# Editing an antibody against a Pseudoalteromonas DUF3019 protein

An aspartate ringed by the binder's arginines and lysines is the most distinctive residue of this site on the DUF3019 domain-containing protein from Pseudoalteromonas. It sits among strands that mix acidic, aromatic and aliphatic side chains. Every structure here, and every gain, loss or tie, is computed rather than measured.

Target: MCFRLALALIGTTVFPSASLAQQTTPPTHALLATPNTCVALRQGRTCYSDIELQWQVANDAAYCIREQTKQQPLHCWQGQRQGYIIVDFASPKAVRFELFPRASGETIADTEVRVQWVYTNGQKKRRWRLF

Starting antibody Fv: VH: QVQLKQSGPGLVAPSQSLSITCTVSGFSLEDYYFSWVRQPPGKGLEWLGVIKTTKRIYYNSALKSRLTISKDNSKSQVFLKMNSLQSEDTARYYCASEHKFTRETRYWGQGTSVTVSA VL: DVLMTQSPLSLPVSLGDQASISCRSSQSLLRFGGFVYLEWYLQKPGQSPKLLIYKGYERDSGVPNRFSGSGSGTDFTLKISRVEAEDLGVYYCFQTTHKPYTFGGGTKLEIK

In silico complex, binder last:
Amino acid sequence: MCFRLALALIGTTVFPSASLAQQTTPPTHALLATPNTCVALRQGRTCYSDIELQWQVANDAAYCIREQTKQQPLHCWQGQRQGYIIVDFASPKAVRFELFPRASGETIADTEVRVQWVYTNGQKKRRWRLF
Amino acid sequence: QVQLKQSGPGLVAPSQSLSITCTVSGFSLEDYYFSWVRQPPGKGLEWLGVIKTTKRIYYNSALKSRLTISKDNSKSQVFLKMNSLQSEDTARYYCASEHKFTRETRYWGQGTSVTVSA
Amino acid sequence: DVLMTQSPLSLPVSLGDQASISCRSSQSLLRFGGFVYLEWYLQKPGQSPKLLIYKGYERDSGVPNRFSGSGSGTDFTLKISRVEAEDLGVYYCFQTTHKPYTFGGGTKLEIK
């Protein structure tokens, strides 16, 4: 008995303005790093930061994230159209992360974590700090 | 089956050092961080520190001068060393693990009961 | 350090009652993406802590749906809709937004 003619609510409360609010933006492929900047104390030092990599994909296929310069994927999944991981970022320089479908290996979205410094040569009272 | 099995001495003399080993089976140490947590008798949980997959370590700031956390990936072991023990360091000491990406502390060792003799 | 304050310290109940445990942090536990890094644990006598809730709201695998987490950036609640005997023990909240990581003082759920 799976009928229910209780369509009265549906038939009366028409929001046929099927408001495009439900689809203001079609699903796209995206990769976002938060924060997208790691600040180190001194130029050339390894910068450490917890970086949230958030992803969105259009379908339930298998996807991976990698660092641009590395062959091994950092993380792979299937059947999740959005989510995130927390990366223990540790680098003296910027790192680009790439989102790609497992099947093709072609990058479909990317993001970059930049490294900046508080102190660089010639920007502070270096003479007393060098020792 | 994932297991964190702890070993180490149960009785320690004052001013001596504590060493506890956490032996891990069922997953790779390359995918997990390890925390140490202690619990004095009848009291709450106190976080001691974490060692990450890169071997970078964060310590409880109040205890940092006395703590050393380390690991040996080839032996699947994580270590806690604590110096200059006093009676207030009497507690059950736990190792626990969290996945490097999701950071939920899901797997716990059985705990090691440590008594600092007065 | 972030102070985690739990209340009540002891919560006597009858089996089948609803129970509610509060945890308050001295700083917001929200991270950049709007995620809350707060966990709830149950520790039964003589046992290691067991993860119940992570990210403030998510039940760990195998945790009954009578457990639920809720809250804001500084005020969090664990609810048990109908207490069973296996639910008795000490509950801890734990924050991992700020280093050093810190536990709440614990709430003992016990039979009246």

HC and LC mark the binder's heavy and light chains, each numbered sequentially. Residues without these labels belong to the target, including that aspartate, Asp50. Each round edits the baseline, the best design so far.

## Round 1: HC R103K

What does HC R103K, in CDR-H3, do to the strength of the complex?

Result: It is predicted to weaken it greatly. HC Arg103 forms a salt bridge with Asp50 and rests against Ile86, whereas the lysine variant cannot be placed reliably. Both are positive, so arginine's reach and flat guanidinium group probably matter beyond charge.

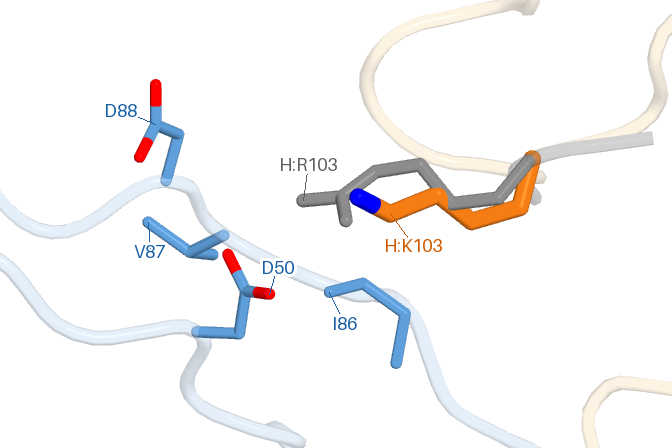
HC R103K near Asp50 and Ile86, with the old side chain gray, the new one orange and target residues blue. These views use one predicted model apiece and draw its polar contacts as dashes; the description keeps to bonds found in a majority of the models.

## Round 2: LC R31Y

How should LC R31Y, in CDR-L1, affect complex formation?

Result: Complex formation is predicted to be strongly disfavored. LC Arg31 hydrogen-bonds to the Asp50 backbone and pairs with Glu52. The variant's pose is uncertain, but a neutral tyrosine cannot supply that salt bridge, which may explain the loss.

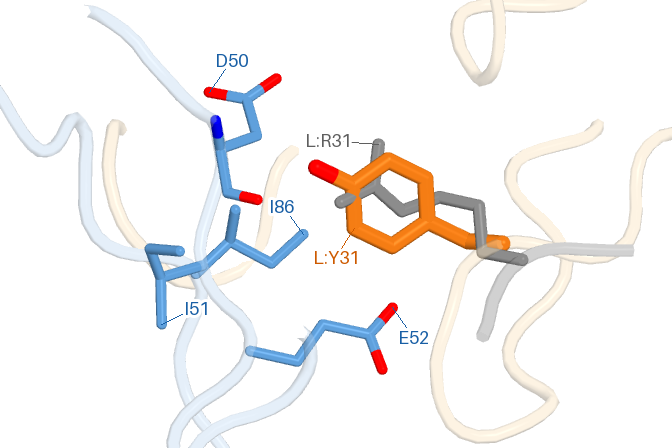
LC R31Y laid onto the earlier pose, beside Asp50 and Glu52.

## Round 3: LC F32A

Is the CDR-L1 variant LC F32A likely to gain or lose affinity?

Result: It is predicted to gain affinity and becomes the baseline. LC Phe32 lies against Thr34 and Pro35, while alanine only grazes Thr34, and the pose shifts. Removing the ring may let the binder settle more comfortably, despite the lost packing.

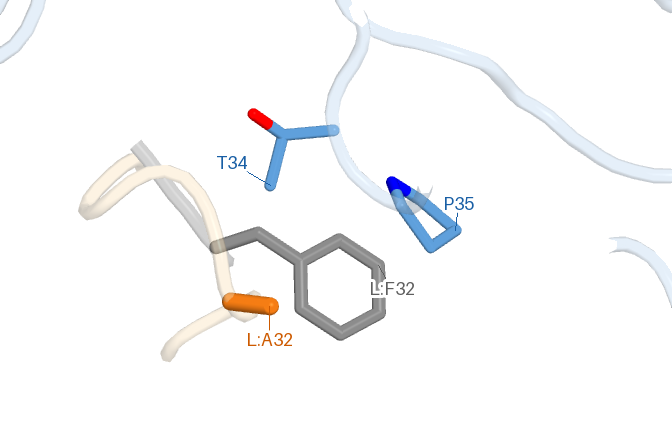
LC F32A beside Thr34 and Pro35.

## Round 4: LC E58N

Does LC E58N, in CDR-L2, make a better binder than the baseline?

Result: Yes, it is predicted to bind better, and it joins LC F32A in the baseline. The pose shifts, but neither side chain touches the target steadily, so direct contacts do not explain the gain. Shedding negative charge might help against an acidic site.

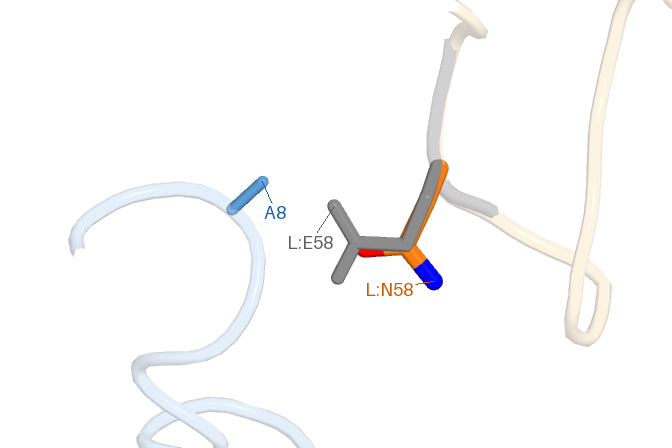
LC E58N with target Ala8, the old binder laid onto the new pose.

## Round 5: LC F35V

What does LC F35V, in CDR-L1, do to the complex?

Result: It greatly weakens the modelled complex. In this baseline, LC Phe35 spans Glu52, Gln54 and Tyr84. Valine reaches only Tyr84. LC Arg31 also loses its Glu52 salt bridge, and HC Arg103 its hydrogen bond to the Ile86 backbone, suggesting that the broad ring steadies the wider interface.

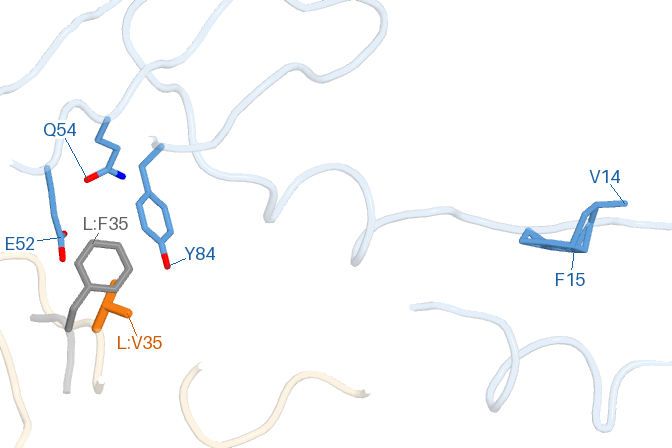
LC F35V with Glu52, Gln54 and Tyr84.

## Round 6: HC Y33H

What do you predict for complex formation with HC Y33H, in CDR-H1?

Result: It is predicted to be disfavored. Either ring merely brushes Asp88, but the pose moves. HC Thr54 gains packing and a hydrogen bond with Asp88, while HC Lys52 loses its salt bridge there and HC Arg103 its Ile86 backbone bond. The exchange appears to be a poor one.

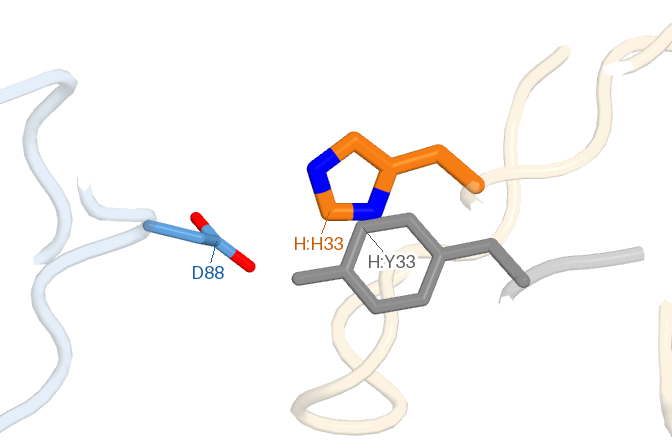
HC Y33H beside Asp88.

## Round 7: HC K100W

Would affinity rise or fall with HC K100W, in CDR-H3?

Result: It is expected to fall sharply. HC Lys100 only skims Ile86, and the variant has no dependable pose, so contacts explain little. A bulky indole might distort the loop, or the lost positive charge might matter.

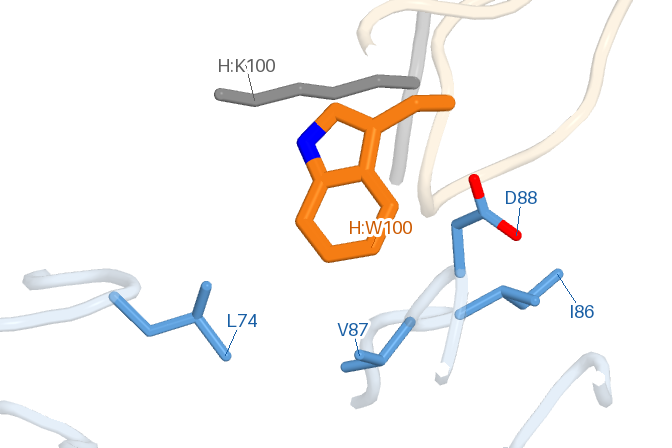
HC K100W laid onto the earlier pose, with Leu74, Ile86 and Asp88.

## Round 8: HC F101Y

Is the CDR-H3 variant HC F101Y a better binder than the baseline?

Result: No, it is predicted to be poorer. HC Phe101 nestles against Leu74, His75 and Ile85, with a main-chain hydrogen bond to the Ile86 backbone. Tyrosine keeps most of this and adds a bond to the Leu74 backbone, but loses His75. Accommodating a hydroxyl in this largely nonpolar patch may cost more than the bond returns.

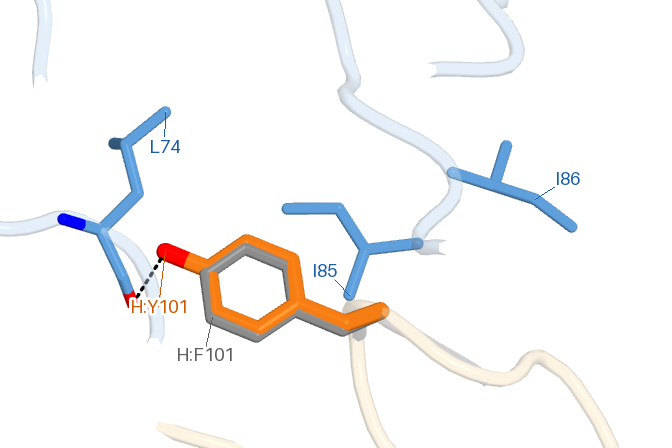
HC F101Y with Leu74, Ile85 and Ile86, the old binder laid onto the new pose.

## Round 9: HC F101I

How does HC F101I change the strength of the complex?

Result: The predicted complex is much weaker. Whereas phenylalanine covers Leu74, His75 and Ile85, isoleucine yields no trustworthy placement. Taken with the tyrosine result, this suggests that the patch prefers a side chain both flat and nonpolar.

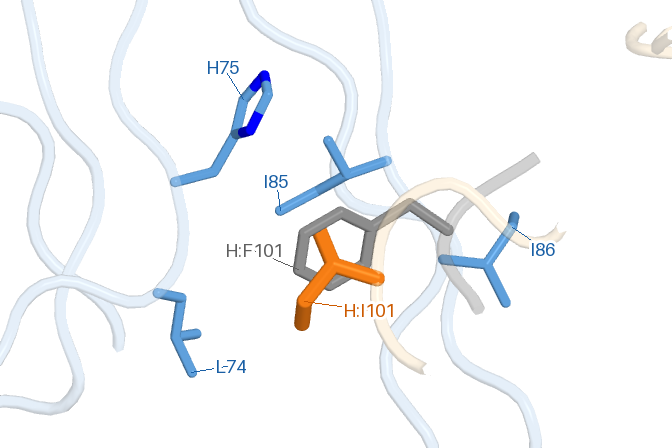
HC F101I with Leu74, His75 and Ile85.

## Round 10: LC G34N

Will LC G34N, in CDR-L1, favor complex formation?

Result: It is predicted to leave it about unchanged, so glycine stays. LC Gly34 grazes Val14. In a shifted pose, asparagine hydrogen-bonds to Gln54 and, through its backbone, to Glu52, while LC Ala32 meets Pro35. LC Arg31 trades its Glu52 salt bridge and Asp50 backbone bond for packing and a salt bridge with Asp50. Gains and losses seem to cancel.

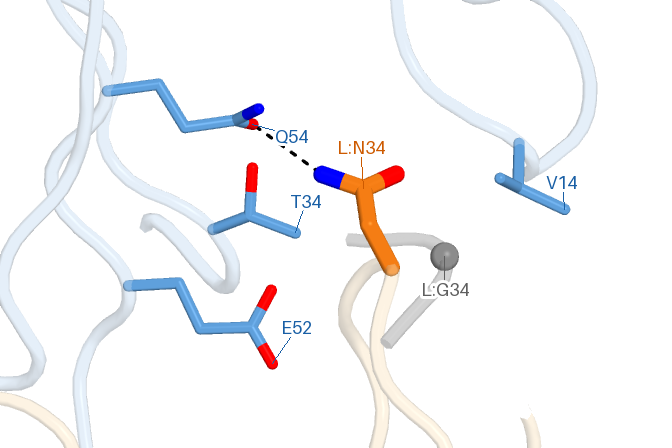
LC G34N with Val14, Glu52 and Gln54.

## Round 11: LC Y54F

Is the framework variant LC Y54F likely to gain or lose affinity?

Result: Likely neither; predicted affinity holds, and the baseline stands. LC Tyr54 has no lasting target contact, and phenylalanine just brushes Thr13 as the pose shifts. The hydroxyl appears to contribute little.

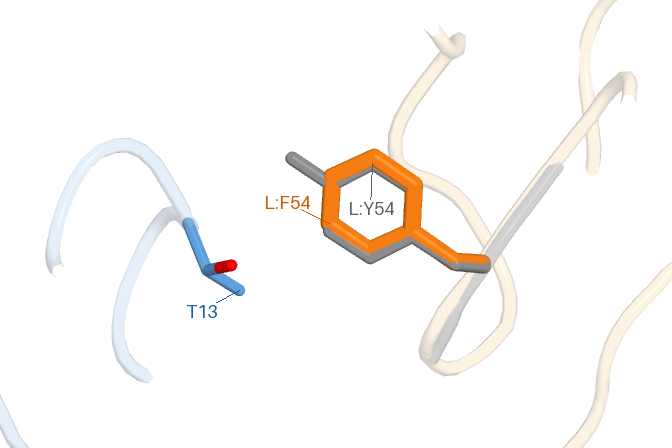
LC Y54F near Thr13, the old binder laid onto the new pose.

## Round 12: HC R103P

Does HC R103P, in CDR-H3, bind better than the baseline?

Result: No, it is predicted to bind far more poorly. Proline gives up arginine's hold on Asp50 and Ile86. The binder shifts, bringing HC Tyr33, HC Thr53 and HC Thr54 onto Asp88, but losing the HC Lys52 salt bridge and the HC Phe101 backbone bond. As with lysine, the missing guanidinium probably matters, and proline may also bend the loop.

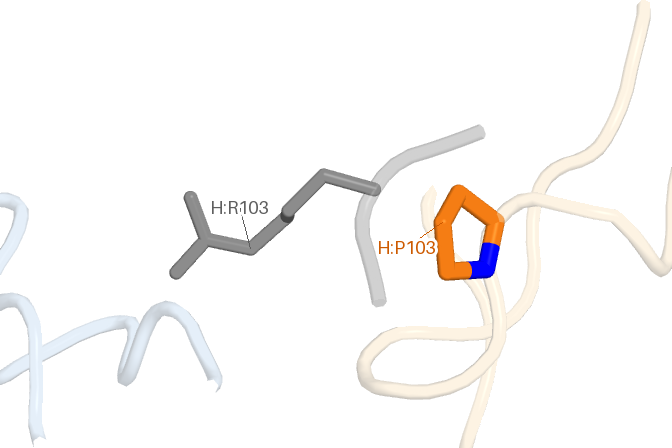
HC R103P, with no target residue near enough to draw.

## Round 13: HC K52Y

What does HC K52Y, in CDR-H2, do to binding strength?

Result: Nothing notable is predicted, and lysine stays. HC Lys52 both leans on Asp88 and forms a salt bridge with it. Tyrosine keeps only the packing, in a shifted pose, so this charge pair seems replaceable.

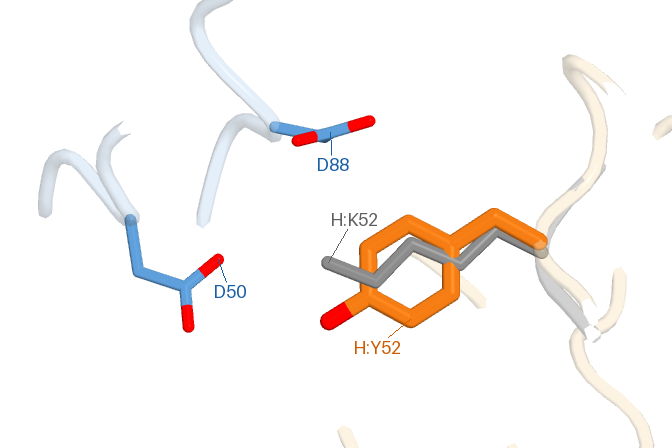
HC K52Y with Asp50 and Asp88.

## Round 14: LC G34A

How should LC G34A, in CDR-L1, affect complex formation?

Result: It is predicted to be essentially unaffected, so the edit is not kept. A faint contact with Val14 gives way to one with Glu52. The pose shifts, and LC Arg31 and LC Ala32 rearrange as they do with asparagine, suggesting a response to losing glycine's flexibility.

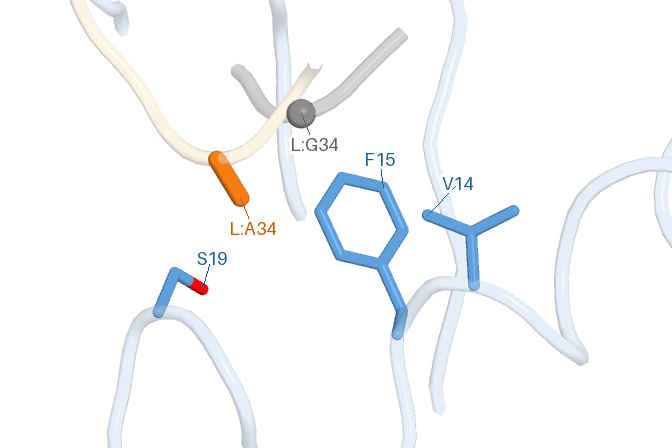
LC G34A with target Val14, Phe15 and Ser19.

## Round 15: HC R56P

Should HC R56P, in CDR-H2, gain or lose affinity?

Result: A large loss is expected. HC Arg56 lies against Tyr48 and hydrogen-bonds to it, while proline retains only the packing. The missing bond and a constrained backbone may both contribute.

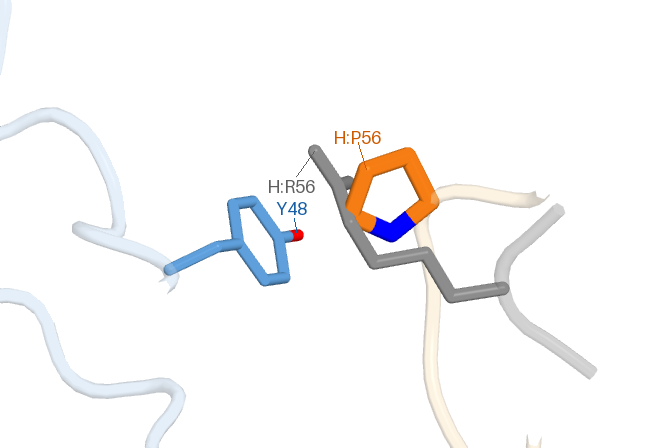
HC R56P beside Tyr48, the old binder laid onto the new pose.

## The final design

The best design carries LC F32A/E58N. It is predicted to bind far better than the start, with moderate confidence in the modelled interface.

Final sequence: VH: QVQLKQSGPGLVAPSQSLSITCTVSGFSLEDYYFSWVRQPPGKGLEWLGVIKTTKRIYYNSALKSRLTISKDNSKSQVFLKMNSLQSEDTARYYCASEHKFTRETRYWGQGTSVTVSA VL: DVLMTQSPLSLPVSLGDQASISCRSSQSLLRAGGFVYLEWYLQKPGQSPKLLIYKGYNRDSGVPNRFSGSGSGTDFTLKISRVEAEDLGVYYCFQTTHKPYTFGGGTKLEIK

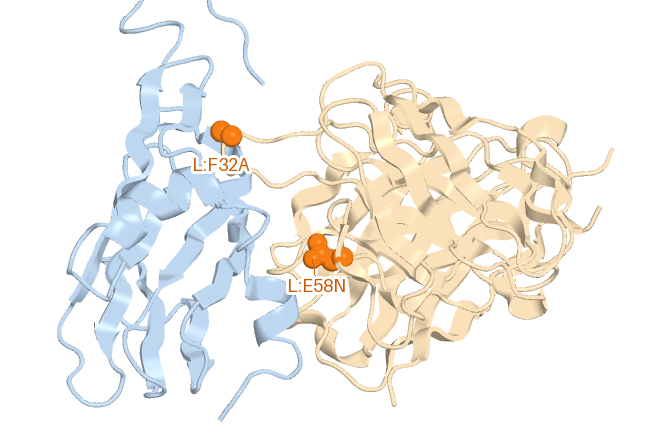
The final complex, with the target pale blue, the binder pale orange and the LC F32A/E58N side chains as orange spheres.

## What this target wants

The predictions favor arginines at HC 103 and LC 31 to engage Asp50 and Glu52, and at HC 56 against Tyr48. They favor phenylalanine at HC 101 over Leu74, His75 and Ile85, and at LC 35 across Glu52, Gln54 and Tyr84. LC Tyr37 and LC Lys55 hydrogen-bond to Glu52 and Tyr84 respectively, but remain untested.

At the margins, the predictions prefer a small alanine at LC 32 and a neutral asparagine at LC 58, and tolerate the edits tried at LC 34, LC 54 and HC 52. They argue against histidine at HC 33, tryptophan at HC 100, a hydroxyl on HC Phe101, branched aliphatics in place of the central rings, and replacing the interface arginines, even with lysine at HC 103.